Researcher: The starting design is a 67-residue minibinder: SKKKEFLRRVAAMLGPALARALKEAIDEDDDTVAKRMKKLMGGADDDDVAEFMTHYRRLKPIAKKYD

Its target is a nuclear transport factor 2 family protein from Bacteroidota: MNTKTIFISLLLPFLFFKSFAQSAIDSLAIENTCRNYIEGWKEGDLEKISAAVSPELVKRTVMVDGESKSYTSGMSYSLFRTFSRTSRNGIQMQDFLPEEEFSYEVLIYDIMGDFAVAKTIVPKYGFFDYCQLAKFDGEWKIFNILWGWMPQQQL

Folding the sequences together gives this model.
């Protein structure tokens, strides 16, 4: 084994370790962003929402209207913040929600450089979000959400 | 009941203010609902109220179906 082969053999494990460390850093940051999104919404914490979500957020689902026709139901960033804020200041969720303990999960499906896809699941409320994230000025933020009902929550 | 479950889903996904409007103000005219919800939402601007009312009008027939 010549000197170049020995040097390359020692360099490759070091580069792999650095790549693994960066992936772990990104996973923790993405998870924290998704936690801030869910907790910000749940608690009416606008600082957590601003940390988690791009102002250019597109949040939408598909709903069925009273004539059984599908339509896209969108929610602007502004209205999303307003709804979250009112949870803190007025209308109590307990009038509508079971007494089950609040919990949520964050699942990271893929990280591709400065882009990621994740899912949040809120069992008590019966919904999920598919989240698309990217780095904005070095910070992971959600900028697209497709949400829906858990399949077993049909009326 | 189906209405209770529907309102629970609305509250969880679209906000408790919308669920309350569908529960308690469904027989009021839309202008009255909009004014009440603007106040309840901490003086939300007119664009937010208009967007809220778009959701409300689409969901109202569904909520009435469960009455």
């Amino acid at each position: 084994m010549n000197t170049k082969t020995i040097f390359i053999s020692l360099l490759l494990p070091f580069l792999f370790f650095k790549s693994f460390a960066q992936s772990a850093i990104d996973s923790l940051a993405i998870e924290n962003t998704c936690r801030n999104y869910i907790e910000g919404w749940k608690e009416g914490d606008l600082e957590k929402i601003s940390a988690a979500v791009s102002p250019e957020l597109v949040k939408r689902t598909v709903m069925v209207d009273g004539e059984s026709k599908s339509y896209t139901s969108g929610m602007s960033y502004s209205l999303f913040r307003t709804f979250s804020r009112t949870s803190r200041n007025g209308i109590q969720m307990q009038d509508f929600l079971p007494e089950e303990e609040f919990s949520y999960e964050v699942l990271i499906y893929d990280i591709m450089g400065d882009f990621a896809v994740a899912k949040t699941i809120v069992p008590k409320y019966g919904f999920f979000d598919y989240c698309q994230l990217a780095k904005f000025d070095g910070e992971w933020k959600i900028f697209n959400i497709l949400w829906g009902w858990m399949p077993q929550q049909q009326l | 009941s189906k209405k209770k479950e529907f309102l629970r889903r609305v509250a969880a996904m679209l906000g408790p203010a919308l669920a309350r409007a569908l529960k308690e103000a469904i027989d009021e005219d839309d202008d009255t609902v909009a004014k009440r919800m603007k106040k309840l939402m901490g003086g939300a601007d007119d664009d937010d109220v208009a967007e809220f009312m778009t959701h409300y009008r689409r969901l109202k027939p569904i909520a009435k179906k469960y009455d």

How does the binder sit?

Modeller: Its first helix lies against target Phe127, Trp147, Trp149 and the C-terminal tail. The second meets the target's Ile91 and Phe96, while the third and fourth cover the target helix carrying Ser78, Thr82 and Phe83. All structures and binding changes here are computed, not measured.

Researcher: Does M13Q improve or worsen predicted binding?

Modeller: It improves it, and this variant becomes the reference, our best design so far. Like methionine, binder Gln13 rests against target Phe127 and Trp147, but it adds hydrogen bonds to target Lys59 and Asp129. Its amide probably suits these charged groups beside the aromatic rings.

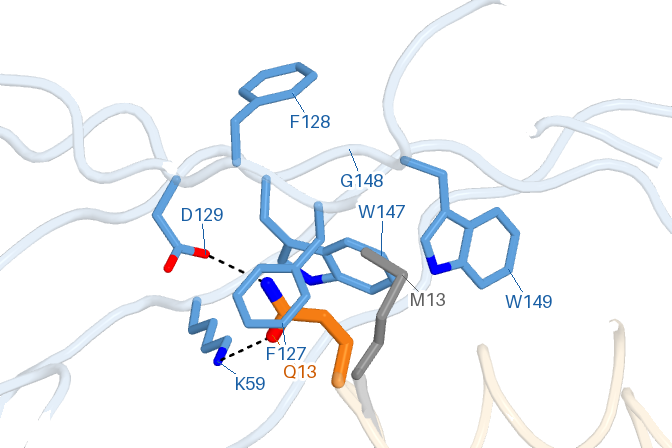
M13Q, with the old side chain gray, the new one orange, and target residues including Lys59, Phe127, Asp129 and Trp147 blue. Throughout, dashed lines are the polar contacts of just the one model drawn; the text counts only contacts that most of the models share.

Researcher: Is D48S harmful or helpful?

Modeller: Very harmful, the prediction suggests. In helix 4, binder Asp48 hydrogen-bonds to target Ser78 and Thr82 and touches Leu79. Serine keeps only the bond to Ser78, so the carboxylate's reach or charge seems important.

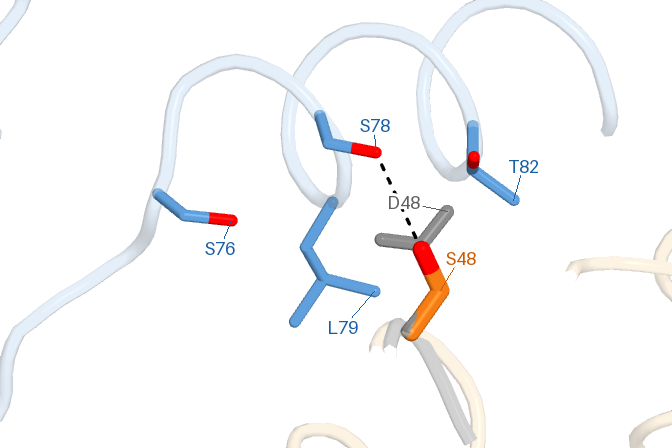
D48S beside target Ser78, Leu79 and Thr82.

Researcher: Is binding preserved in the variant with R9M, A19G, E51R and K65L?

Modeller: No, it's predicted to fall sharply. In the reference, binder Arg9, Glu51 and Lys65 hydrogen-bond to target Gln153, Ser76 and Gly66 respectively, and binder Ala19 meets target Phe96. The variant can't be placed reliably, so its contacts are unknown.

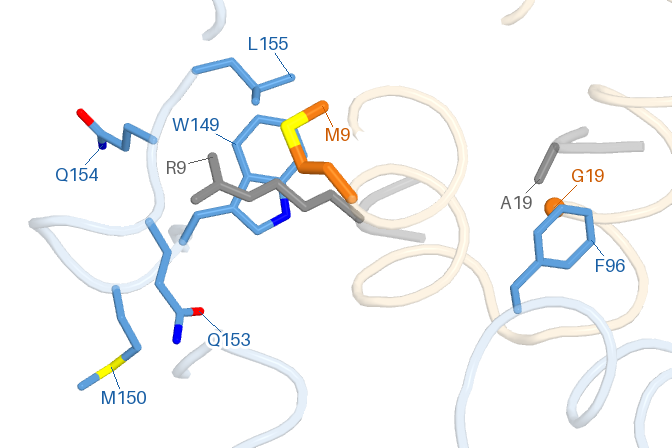
R9M and A19G overlaid on the earlier pose, near target Phe96, Trp149 and Gln153.

Researcher: Would R9H, A17G, L40E and Y66F be a gain or a loss?

Modeller: A predicted loss. Binder His9 keeps target Trp149 and bonds to the backbone of target Tyr125, but releases the tail. Binder positions 5, 6 and 66 also lose target Leu155. A looser hold on the tail may be responsible, though no edit is isolated.

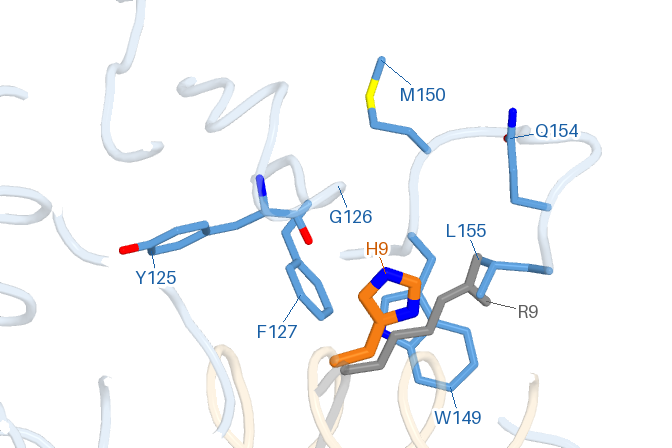
R9H with target Tyr125, Trp149 and Leu155.

Researcher: Would swapping the reference for the R9L, M41Q, E51L and F52L variant improve our hit?

Modeller: No, it's modelled as a major setback, with no trustworthy placement. Leucine can't reproduce the side-chain hydrogen bonds of binder Arg9 or Glu51, and binder Met41 and Phe52 both cover target Phe83 in the reference. Any of these edits could matter.

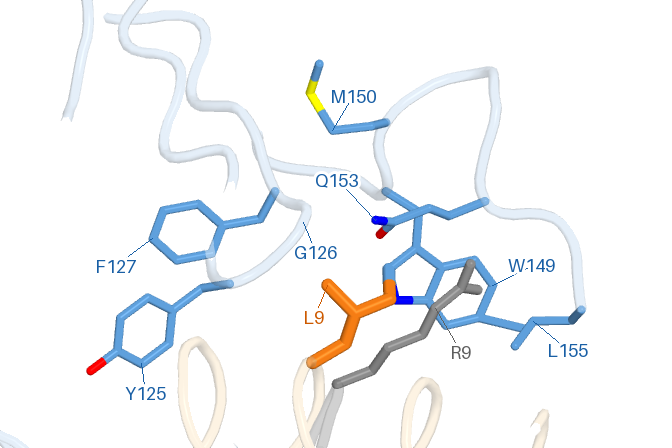
R9L near target Trp149, Gln153 and Leu155.

Researcher: Does F6Y bring stronger binding than the reference?

Modeller: No, predicted binding roughly matches it. Either ring in helix 1 leans on target Leu155, and the added hydroxyl finds no evident partner. The binder keeps Phe6.

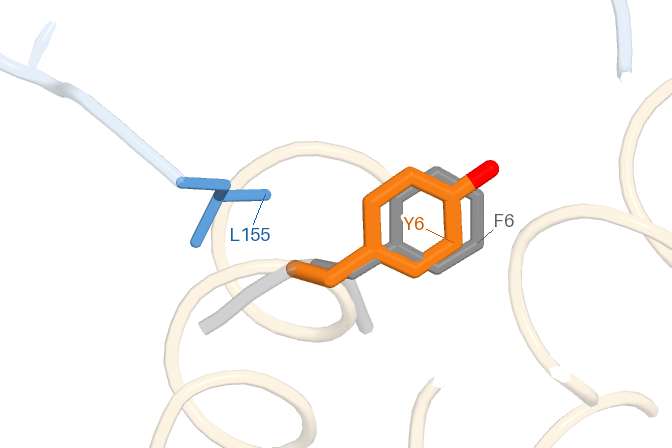
F6Y beside target Leu155.

Researcher: Do E5L, P16A, R20M and H55M improve or worsen binding?

Modeller: They improve it in the prediction, and all enter the reference. Binder Leu5 keeps target Leu155, while binder Ala16 and Met20 meet target Gln92. The salt bridge to target Asp95 goes, and binder Met55 trades a bond to target Gly74's backbone for glancing contacts nearby. Nonpolar side chains may suit these surfaces, but the credit belongs to the set.

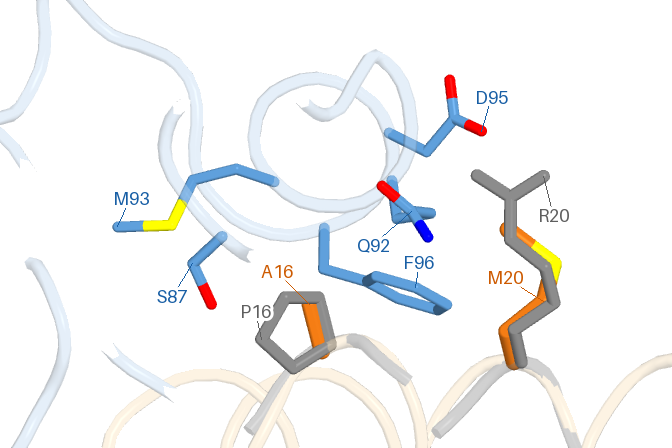
P16A and R20M with target Gln92, Met93, Asp95 and Phe96.

Researcher: Are L5E, R9D, G15Y and G42W harmful or helpful?

Modeller: Very harmful, by the computation, and no dependable arrangement emerges. R9D reverses a charge beside target Trp149. The binder's loop glycines, which skim target Phe83, Arg85 and Thr86, may also lack room for rings.

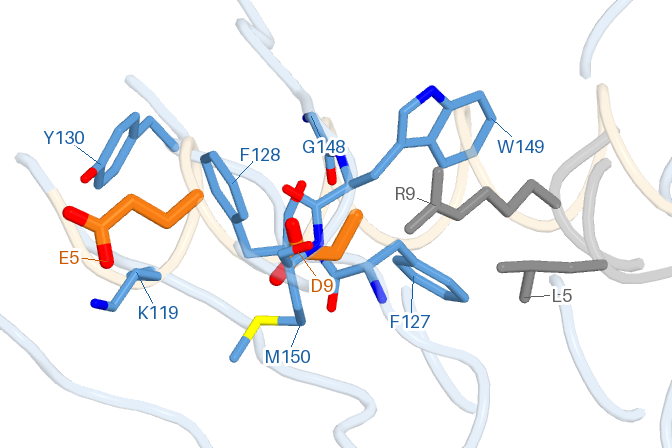
R9D and L5E overlaid on the earlier pose, near target Phe127, Trp149 and Met150.

Researcher: Is binding preserved with A12V?

Modeller: Yes, it's predicted to be essentially preserved. Binder Val12 keeps target Phe127, exchanges target Leu97 for Tyr125, and bonds through its backbone to target Trp41. Meanwhile binder Arg8 loses its links to target Glu101 and Lys124, perhaps cancelling any benefit. The reference stands.

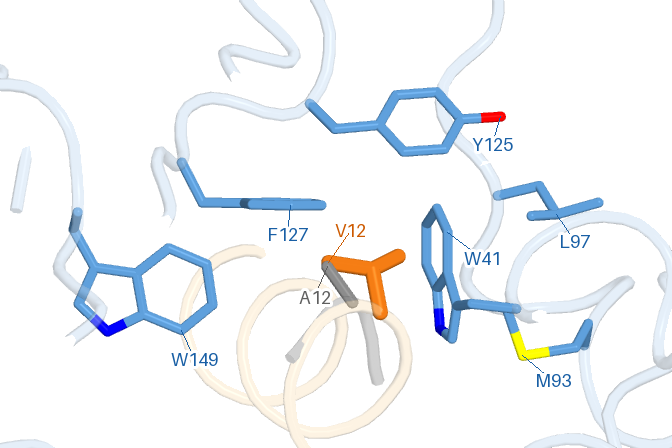
A12V among target Trp41, Leu97, Tyr125 and Phe127.

Researcher: Would M55K be a gain or a loss?

Modeller: Neither, as modelled, so methionine stays. In helix 4, lysine replaces light contacts with a bond to target Gly74's backbone and packing against target Met75 and Leu79. Binder Leu14 loses Met75, however, which may offset that.

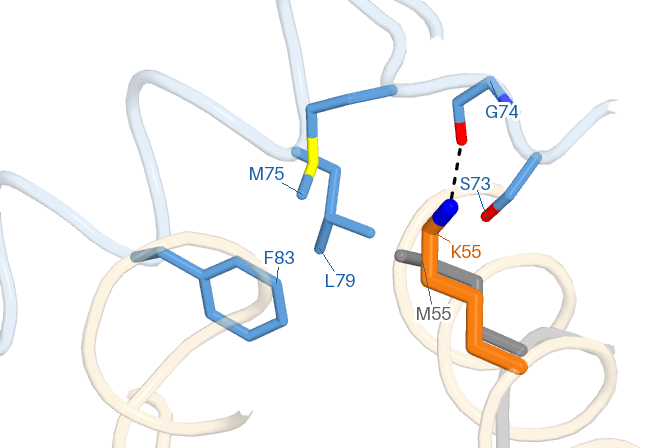
M55K beside target Gly74, Met75 and Leu79.

Researcher: Would moving to R8Q, L14M, A16M and L40N improve our hit?

Modeller: No, the predicted change is lateral, and the reference holds. Binder Gln8 gives up the salt bridge to target Glu101 but bonds to the backbone of target Phe96. Binder Met16 spreads over target Ile91, Met93 and Phe96, a hydrophobic gain that may compensate.

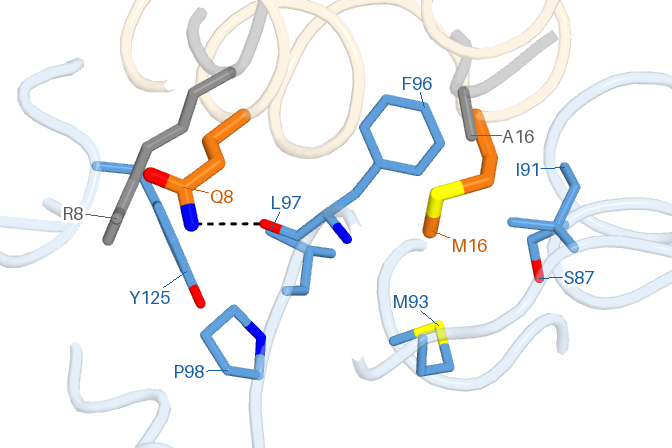
R8Q and A16M with target Ile91, Met93 and Phe96.

Researcher: Does A44K bring stronger binding?

Modeller: No, computed binding weakens. The binder's loop residue Ala44 only grazes target Thr82, and lysine finds no lasting partner. Binder Met41 loses target Phe83, but the contacts give no clear explanation.

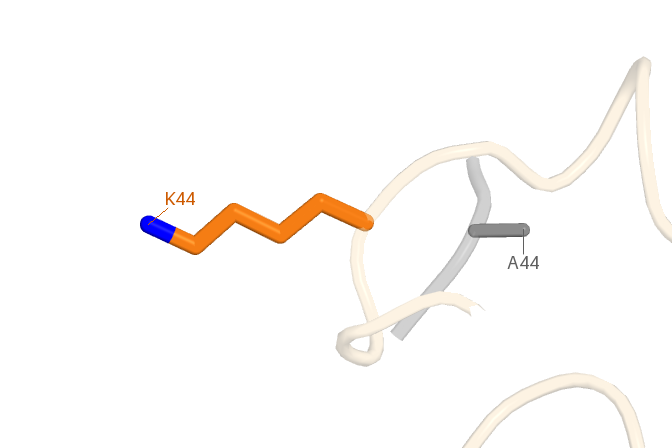
A44K, with the old binder overlaid on the new pose.

Researcher: Do L5A, R9H, L40H and E51N improve or worsen binding?

Modeller: They're predicted to worsen it greatly. The original side chains meet target Leu155, Trp149, Gln92 and Ser76 respectively. The variant's position is too uncertain to say which contacts survive.

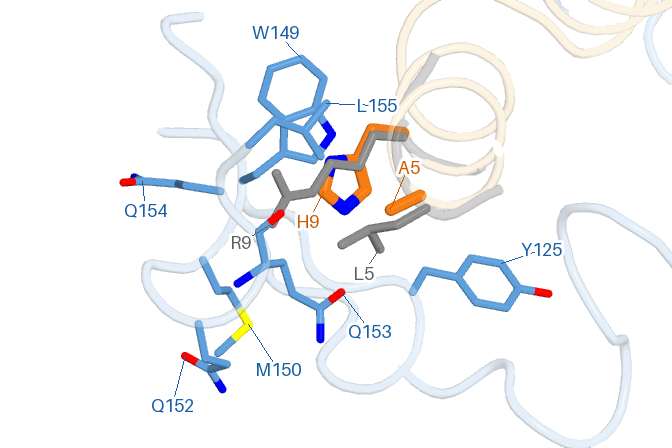
R9H and L5A near target Trp149, Gln153 and Leu155.

Researcher: Are L5I, A11Q, A12K and G15R harmful or helpful?

Modeller: Severely harmful, according to the prediction. Binder Ala11 and Ala12 fit against the target patch of Phe96, Leu97 and Phe127. Long polar side chains might crowd it, though there is no reliable pose to confirm that.

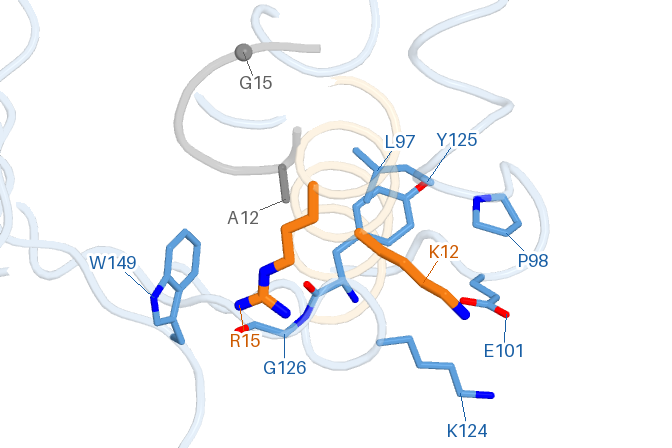
A12K and G15R overlaid on the earlier pose, near target Leu97, Glu101 and Tyr125.

Researcher: Is binding preserved with F52W?

Modeller: No, it's expected to drop. Both rings reach from helix 4 to target Phe83, but with tryptophan, binder Leu14 loses target Met75. The extra bulk may disturb how the helices sit.

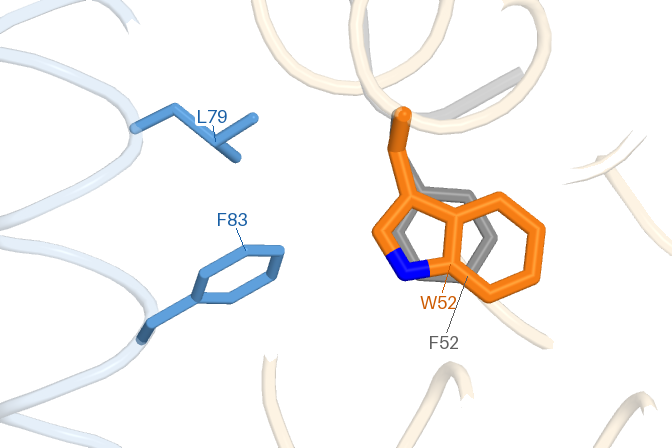
F52W beside target Leu79 and Phe83.

Researcher: Would F52A be a gain or a loss?

Modeller: A predicted gain, making this the reference. Alanine still reaches target Phe83, while binder Arg9 regains its bond to target Gln153's backbone and binder Ala16 picks up target Ile91. Given the tryptophan result, less bulk plausibly lets the binder settle better.

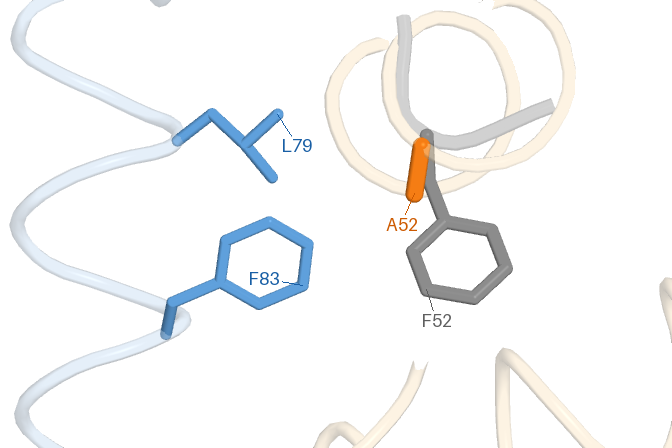
F52A beside target Leu79 and Phe83.

Researcher: Would adopting L18A, M20Q, A52M and L59Q improve our hit?

Modeller: No, it's a large computed setback. Binder positions 18 and 52 both lose target Phe83, and binder Gln20 lacks methionine's contact with target Ile91. Binder Arg8 also parts from target Glu101 and Lys124. A new bond from binder Gln59 to target Tyr71 apparently can't compensate.

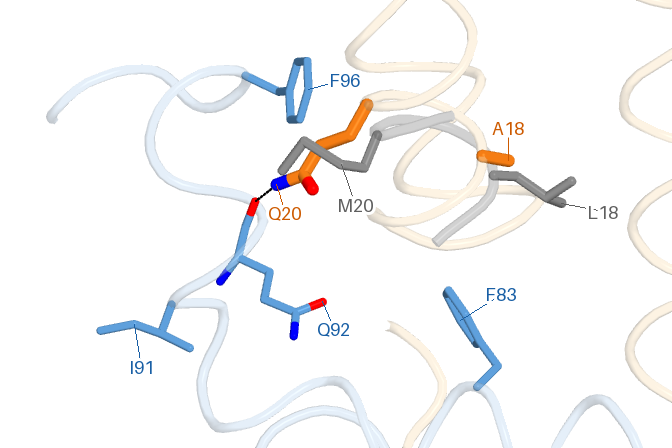
M20Q and L18A with target Phe83, Ile91 and Phe96.

Researcher: Which design comes out best overall?

Modeller: The one carrying E5L, M13Q, P16A, R20M, F52A and H55M, predicted to bind far better than the start, with a confidently modelled interface: SKKKLFLRRVAAQLGAALAMALKEAIDEDDDTVAKRMKKLMGGADDDDVAEAMTMYRRLKPIAKKYD

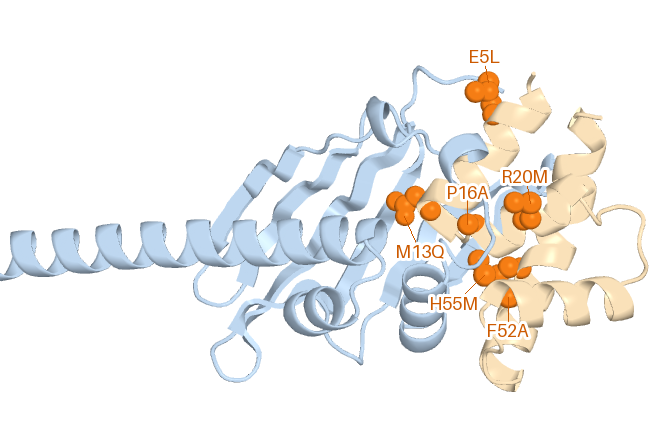
The final complex, with the target pale blue, the binder pale orange, and side chains that differ from the start as orange spheres.

Researcher: What does this target want from a binder?

Modeller: The predictions favor hydrophobic coverage with well-placed polar groups. Single edits give the clearest evidence: glutamine at binder position 13 for target Lys59 and Asp129, aspartate at 48 for target Ser78 and Thr82, and a small side chain at 52 against target Phe83.

Combined edits argue less directly for keeping binder Arg9 by target Trp149 and the tail, binder Glu51 by target Ser76, and binder Gly15. Every variant replacing any of them fares worse, always alongside other edits. Nonpolar residues at binder positions 18 and 20 likewise seem to suit target Phe83, Ile91 and Phe96, while binder positions 6, 12 and 55 tolerate some variation.

The predictions discourage serine at binder position 48, tryptophan at 52 and lysine at 44, and, more tentatively, long polar or bulky side chains at 11, 12 and 15.